# Shaping a minibinder for a hydrogenase expression/formation protein

A tryptophan, with its broad indole ring, is the most distinctive residue of this binding site. The target is a hydrogenase expression/formation protein from Pseudomonadota, and the binder is a 65-residue protein with three helices. Every structure and binding outcome here is a computer prediction rather than a measurement.

Target sequence: MIETTEAHAPLVQRLAREFGATWVDETSVADWSAGGGDRVVLLAGDPVRFPEGVDVAAVLPELMKSFPNRFRIAVVPRDSEDAVAKRYGSQRWPTLLFFRDGQYVTAIAGMQDWDVYLSGVAAALAMPPSRPPTIGIPVVSQTGGSSCH

Starting binder: EEERERRRRRRRRIIFRMLRILIRRGQPDEDYLREIFEELMERDPEAEDEIMEIWREYLRRRRRQ

This is the structural model for those sequences.
């Protein structure tokens, strides 16, 4: 059978074509994230419903230049994005998922201004790995937890 | 309908602000930017005047070296 599907919007495809992004899906993302160092997955979303995901894809190379040699990127085919999002508890589009040495670190969810992306990436590169959000797993309420570190 | 318009205006403001920051703080490669501006022109042709204003600003800054 000959497959003729487009993987994603053109500016998302450009990340793989010109800027070193790896295509991953729900079966490969964990192995890819374990390939060493800091790694970022773009979940751009449906370009009709969330055109801001294409905008993030468009400027992501400039974000990478702001942190030279600090992280690698991956993109996800449109047909696989929902499965990857579900795996890591992502509920907003677009989202940048951060990994380090195979471990989830954090996410930057939703379209943000440039300065917020700069500070968010700097923070993500400095923070320890954590657990992704999960649905259906009980979470113990913590007194005084309104203040975030 | 009104919410779709409000979302579109907000989205436009954010990306245009980002692009202005990028061209003022650095000088991104022309081919890289041209592809972005072509996508924006196709997606949001009613913003042509502002898209072209940002593009002309980039070209002016690039010539200063």
């Amino acid at each position: 059978m000959i497959e003729t599907t487009e993987a994603h919007a053109p500016l998302v495809q450009r990340l793989a074509r010109e800027f070193g992004a790896t295509w991953v899906d729900e079966t490969s993302v964990a192995d890819w994230s374990a390939g060493g160092g800091d790694r970022v997955v773009l979940l751009a979303g449906d370009p009709v419903r969330f055109p801001e995901g294409v905008d993030v894809a468009a400027v992501l190379p400039e974000l990478m230049k702001s942190f030279p040699n600090r992280f690698r990127i991956a993109v996800v085919p449109r047909d696989s994005e929902d499965a990857v999002a579900k795996r890591y508890g992502s509920q907003r589009w677009p989202t940048l998922l951060f990994f380090r040495d195979g471990q989830y670190v954090t996410a930057i969810a939703g379209m943000q201004d440039w300065d917020v992306y700069l500070s968010g990436v700097a923070a993500a590169l400095a923070m320890p790995p954590s657990r992704p959000p999960t649905i259906g797993i009980p979470v113990v309420s913590q007194t005084g937890g309104s203040s975030c570190h | 309908e009104e919410e779709r318009e409000r979302r579109r205006r907000r989205r436009r403001r954010i990306i245009f602000r980002m692009l202005r920051i990028l061209i003022r703080r650095g000088q991104p490669d022309e081919d890289y930017l041209r592809e972005i501006f072509e996508e924006l022109m196709e997606r949001d042709p009613e913003a042509e005047d502002e898209i072209m204003e940002i593009w002309r600003e980039y070209l002016r800054r690039r010539r200063r070296q």

That tryptophan is target W114, and it shares the site with both hydrophobic and charged residues. Each trial mutates the current lead, meaning the best design so far.

## Trial 1: Y32S and R43E

The predicted effect of Y32S and R43E on binding, judged against the starting design, is a reduction. Both sit in binder helix 2. Y32 rests against target R14, F19, P61 and E62 and hydrogen-bonds to R14 and the A58 backbone, whereas serine only hydrogen-bonds to R14.

Binder R43 forms a salt bridge with target D55 and a hydrogen bond to the P51 backbone. Glutamate holds no lasting contact. Reversing the charge near an aspartate is plausibly costly, though the two effects cannot be separated. Neither mutation is kept.

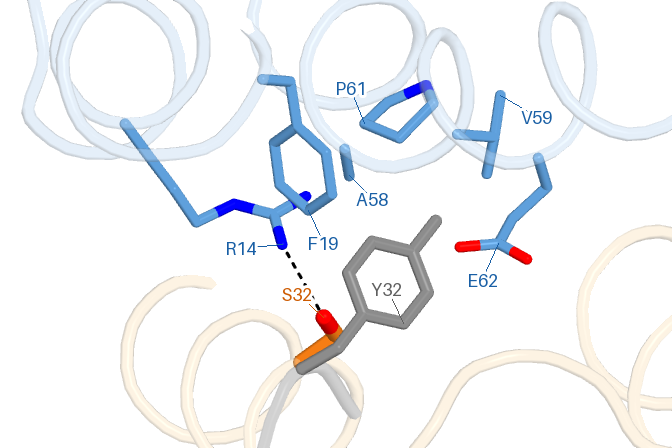
Y32S, with the old side chain in gray, the new in orange, and target residues including R14, F19, P61 and E62 in blue. Here and below, any dashes link polar atoms that lie close in one sampled model; a bond that most other predictions lack is treated as absent in the text.

## Trial 2: I15L and R17Q

Given I15L and R17Q, the binder will likely bind far worse than the current lead. In helix 1, binder I15 lies against target D55, while binder R17 grazes target D113. The mutant has no reliable placement on the target, so there are no new contacts to read. Leucine's different branching or the loss of positive charge near D113 could be responsible. The lead stands.

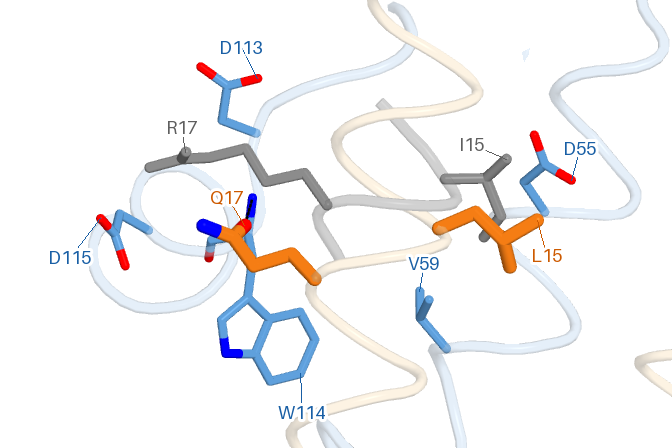
I15L and R17Q beside target D55, V59, D113, W114 and D115.

## Trial 3: I21T and L22R

With I21T and L22R, the binder is predicted to fall far short of the current lead. Both original helix 1 residues press against target W114, and L22 also meets target V59 and E62. No dependable complex emerges afterward. Polar and charged replacements probably cover the indole and valine poorly, and both are dropped.

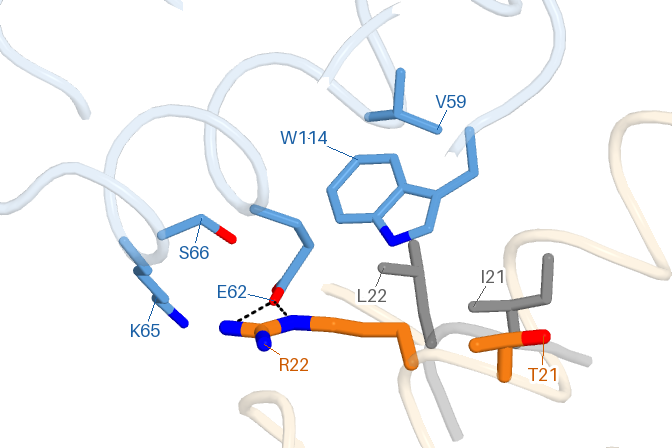
I21T and L22R with target V59, E62, K65, S66 and W114.

## Trial 4: I14R and E35D

The computed effect of I14R and E35D on binding is an improvement over the current lead. In helix 1, binder I14 simply touches target M111. Arginine preserves that contact, hydrogen-bonds to the M111 backbone and forms a salt bridge with target D113, which binder M18 stops touching. Arginine suits such a spot because its hydrocarbon stem can pack while its tip makes polar bonds.

In helix 2, the shorter D35 retains the salt bridge to target R14 and stays near E18, but loses target L11 and R17. The new arginine is the likelier source of the gain, although it is not tested alone. Both mutations carry forward.

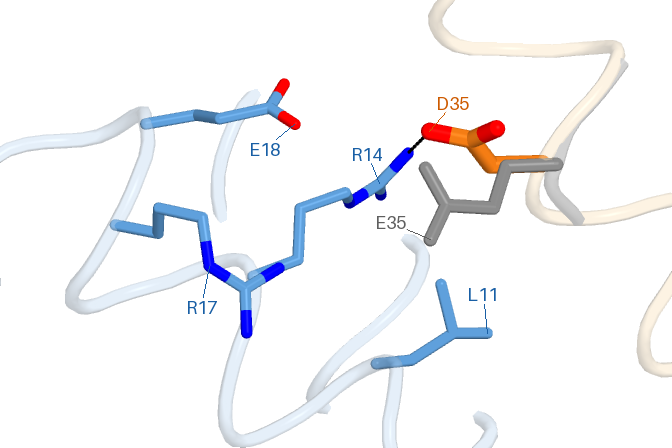
E35D among target L11, R14, R17 and E18.

## Trial 5: R25L and Y32F

If the binder receives R25L and Y32F, it will likely bind much worse than the current lead. Binder R25, in helix 1, pairs with target D115, a salt bridge that leucine cannot make. Phenylalanine keeps the ring at binder position 32 but lacks the hydroxyl that can bond to the target A58 backbone. The mutant's placement is too uncertain to show which loss matters, and the lead is unchanged.

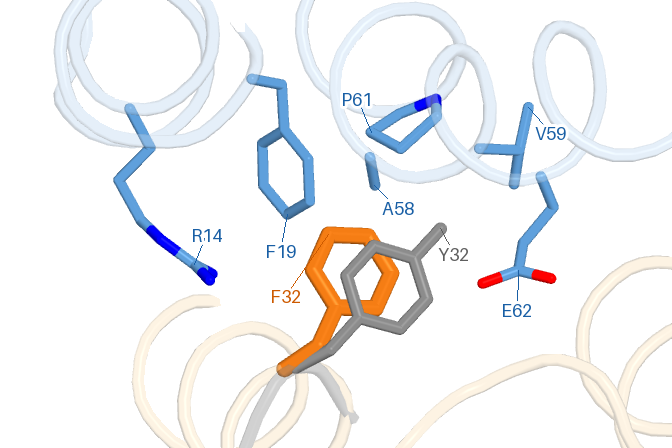
Y32F near target R14, F19, A58, P61 and E62.

## Trial 6: L22Y and R25L

Carrying L22Y and R25L, the binder is expected to underperform the current lead by a wide margin. Again, no clear binding arrangement emerges. Tyrosine may be too bulky for leucine's place among target V59, E62 and W114, but R25L also removes the partner of target D115 and could account for the result. Both are discarded.

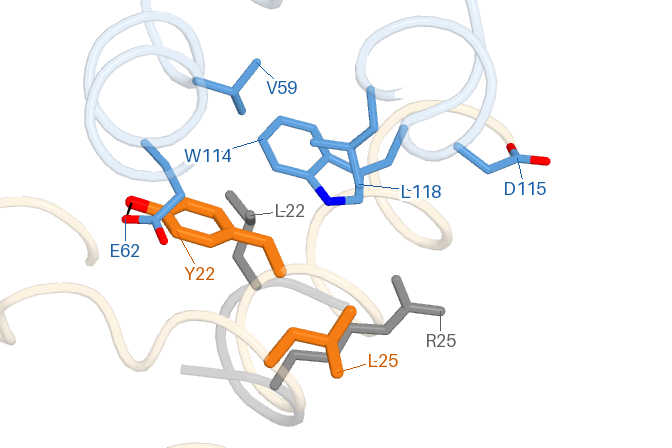
L22Y and R25L with target V59, E62, W114, D115 and L118.

## Trial 7: R11E and E39D

Against the current lead, the modelled effect of R11E and E39D is reduced binding. Binder R11, in helix 1, lies on target P51 and forms a salt bridge with E52. Glutamate instead sets a negative charge beside E52, although binder R7 picks up a bridge to it.

In helix 2, shortening E39 to aspartate keeps target L11 but gives up V54. Binder R43 gains V54 while losing its bond to the P51 backbone. Repulsion and shorter reach may both contribute, and neither mutation is retained.

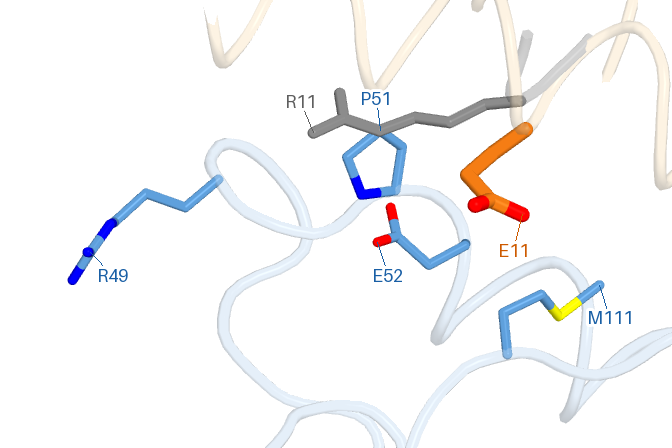
R11E beside target R49, P51, E52 and M111.

## Trial 8: I15R and R25H

Given I15R and R25H, the binder will probably bind far more weakly than the current lead. Arginine might look like a natural partner for target D55, yet the mutant finds no convincing position. The space that I15 fills may not accommodate it, and histidine, mostly uncharged, is a poor substitute opposite target D115. The lead stays.

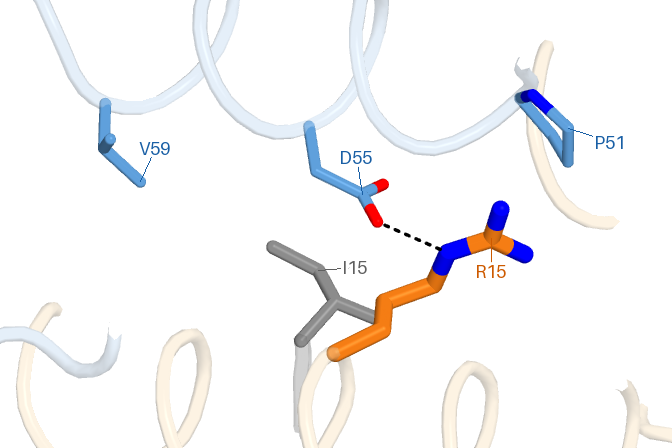
I15R with target P51, D55 and V59.

## Trial 9: E2T and Y32D

With E2T and Y32D, the binder is predicted to outperform the current lead. Binder position 2, near the N-terminus, has no persistent target contact in either form. At position 32, aspartate trades the ring's packing for salt bridges to target R14 and K65, despite the nearby acids E18 and E62. Binder Q27 also gains hydrogen bonds to the side chain and backbone of target E62, and binder E39 reaches target P10.

The contacts point to Y32D, whose charge pairing is unavailable to serine or phenylalanine, though E2T may contribute. Both mutations join the lead.

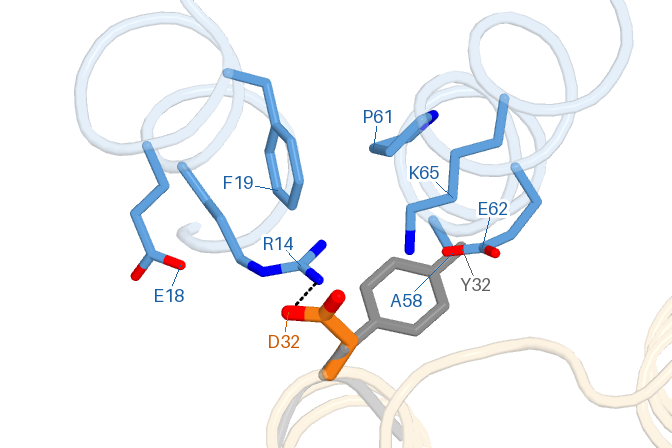
Y32D among target residues including R14, E18, E62 and K65.

## Trial 10: P28I and L40V

The predicted effect of P28I and L40V is a large drop in binding from the current lead. Binder position 28, in the loop between helices 1 and 2, touches target E62 before and after. In helix 2, L40V removes only a glancing contact with target D55.

Elsewhere, binder D29 comes near the like-charged E62, and binder R14 loses its bonds to target M111 and D113. Losing proline's rigidity, or placing the weak helix former valine in a helix, may disturb the binder's shape. Neither is kept.

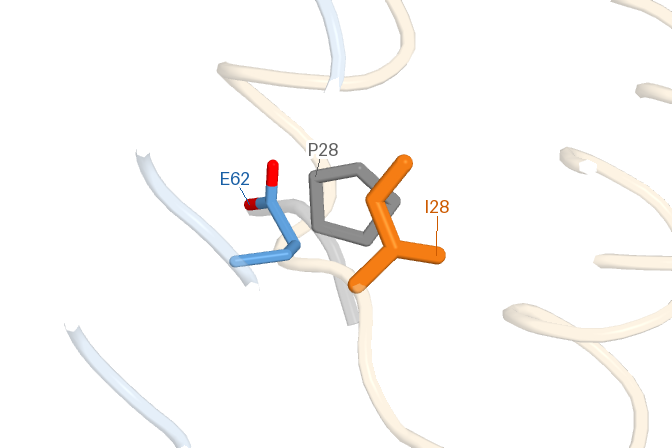
P28I next to target E62.

## Trial 11: M18T and W55I

If given M18T and W55I, the binder will likely bind far worse than the current lead. Binder M18, in helix 1, nestles against target M111, W114 and Y117, while threonine only brushes D55, A58, V59 and M111. The binder shifts, moving its R14 onto target P51, E52 and D55.

Binder W55, in helix 3, has no regular target contact but may support the fold, so the loss cannot be assigned to M18T alone. The lead is unchanged.

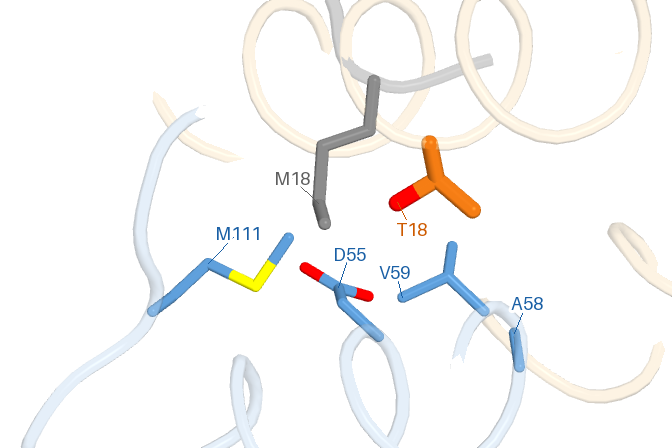
M18T near target D55, A58, V59 and M111, with the old binder overlaid on the new pose.

## Trial 12: P28I and D31R

With P28I and D31R, the binder is computed to perform far below the current lead. Isoleucine now only skims target E62, and binder position 31, in helix 2, stays out of steady contact. Binder Q27 loses both hydrogen bonds to E62 and binder R43 its bond to target P51, although binder R11 gains a bridge to target D55. A second large loss involving P28I suggests that proline organizes this loop. Both mutations are dropped.

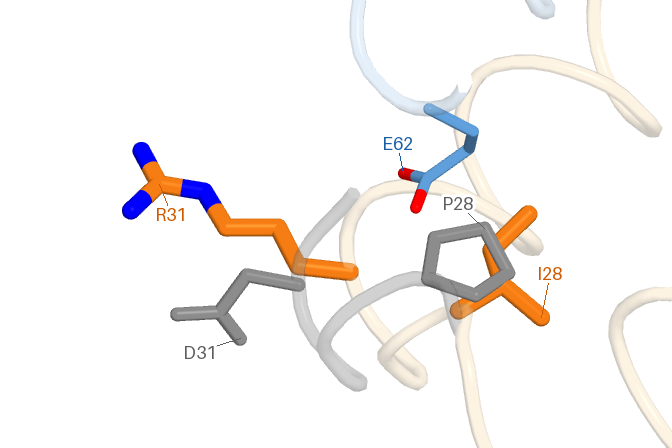
P28I and D31R with target E62.

## Trial 13: I15H and P28N

The expected effect of I15H and P28N is a steep reduction in binding relative to the current lead. They replace the binder's partners for target D55 and E62 with polar residues, and the resulting complex is too uncertain to interpret. Poorer packing, a looser loop or both would fit the earlier trials. The lead stands.

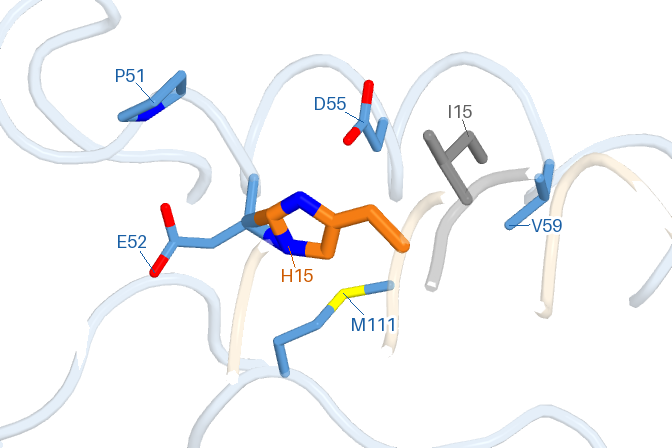
I15H beside target P51, E52, D55, V59 and M111.

## Trial 14: I15N and I21W

Given I15N and I21W, the binder will likely bind much worse than the current lead. Asparagine scarcely reaches target D55. Tryptophan keeps target W114 and adds L118, but binder M18 loses target M111 and Y117, and binder R14 loses its bond to the M111 backbone. Helix 1 appears less well seated, a cost that extra local contact need not repay. Neither mutation carries forward.

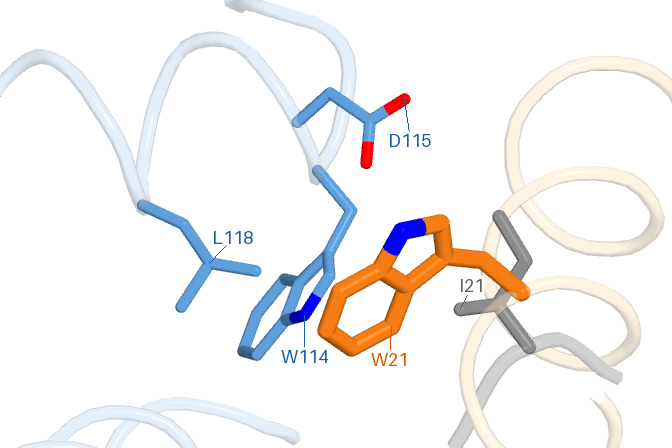
I21W with target W114, D115 and L118.

## Trial 15: M18I and R43G

Bearing M18I and R43G, the binder is predicted to trail far behind the current lead. It shifts on the target, and position 18 leaves target M111, W114 and Y117 for D55 and V59. Glycine cannot supply R43's bonds to target D55 and P51. Disturbing attachments on both helices at once may let the binder slide. Both are discarded.

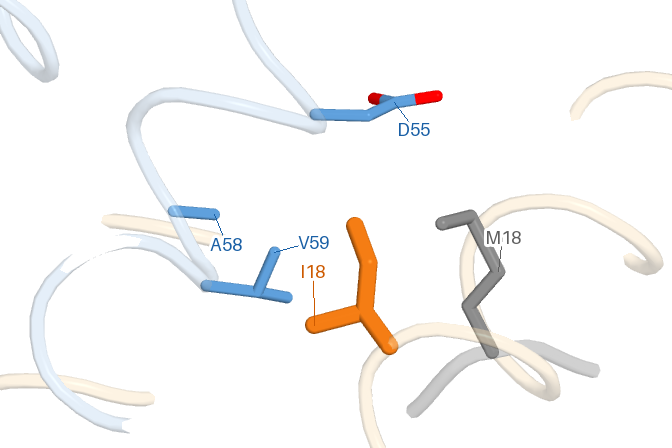
M18I near target D55, A58 and V59, with the old binder overlaid on the new pose.

## Trial 16: M18T and D35I

The predicted effect of M18T and D35I on binding, judged against the current lead, is roughly neutral. Threonine keeps target W114 but loses M111 and Y117. Isoleucine at binder position 35 still touches target R14 and removes a negative charge near target E18. Binder R14 and R43 add contacts with target Q112 and V54, respectively.

Either M18T is tolerable, casting suspicion on W55I in trial 11, or D35I offsets its cost. The lead stays.

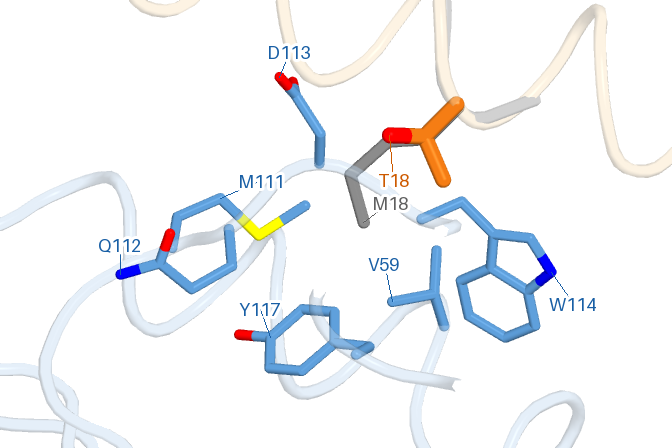
M18T among target residues including M111, Q112, W114 and Y117.

## The final design

The best design is the lead from trial 9, carrying E2T, I14R, Y32D and E35D. It is predicted to bind far better than the start, and its interface is modelled with confidence.

Final binder: ETERERRRRRRRRRIFRMLRILIRRGQPDEDDLRDIFEELMERDPEAEDEIMEIWREYLRRRRRQ

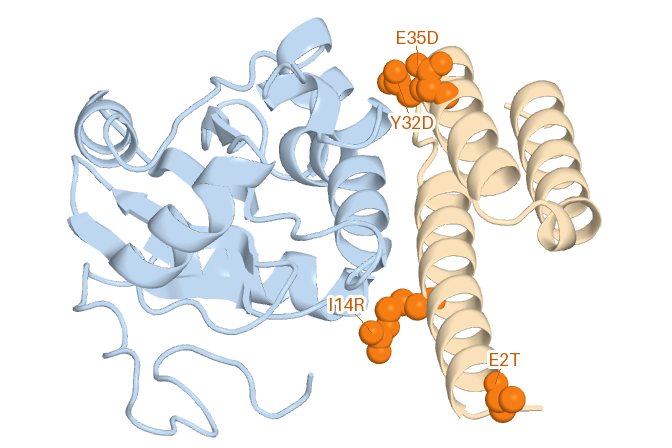
The final complex, with the target in pale blue, the binder in pale orange and side chains that differ from the start as orange spheres.

## What this target wants from a binder

Because the mutations come in pairs, preferences at single positions are inferences. The predictions favor a hydrophobic face on binder helix 1, with I15 against target D55, I21 and L22 against W114, and M18 reaching M111 and Y117. Threonine can serve at position 18 in at least one setting.

Around that face, they favor complementary charges: binder arginines at 11, 14, 17 and 43 facing target E52, D113 and D55, and aspartate at 32 between target R14 and K65. Binder position 35 seems more permissive. In the loop, P28 appears to help Q27 bond to target E62.

The predictions argue against replacing binder I15 or P28, putting charged or aromatic residues at 22, and removing the positive charge at 11, 17, 25 or 43. They also favor leaving binder L40 and W55 intact, since residues with little target contact may still hold the interface in shape.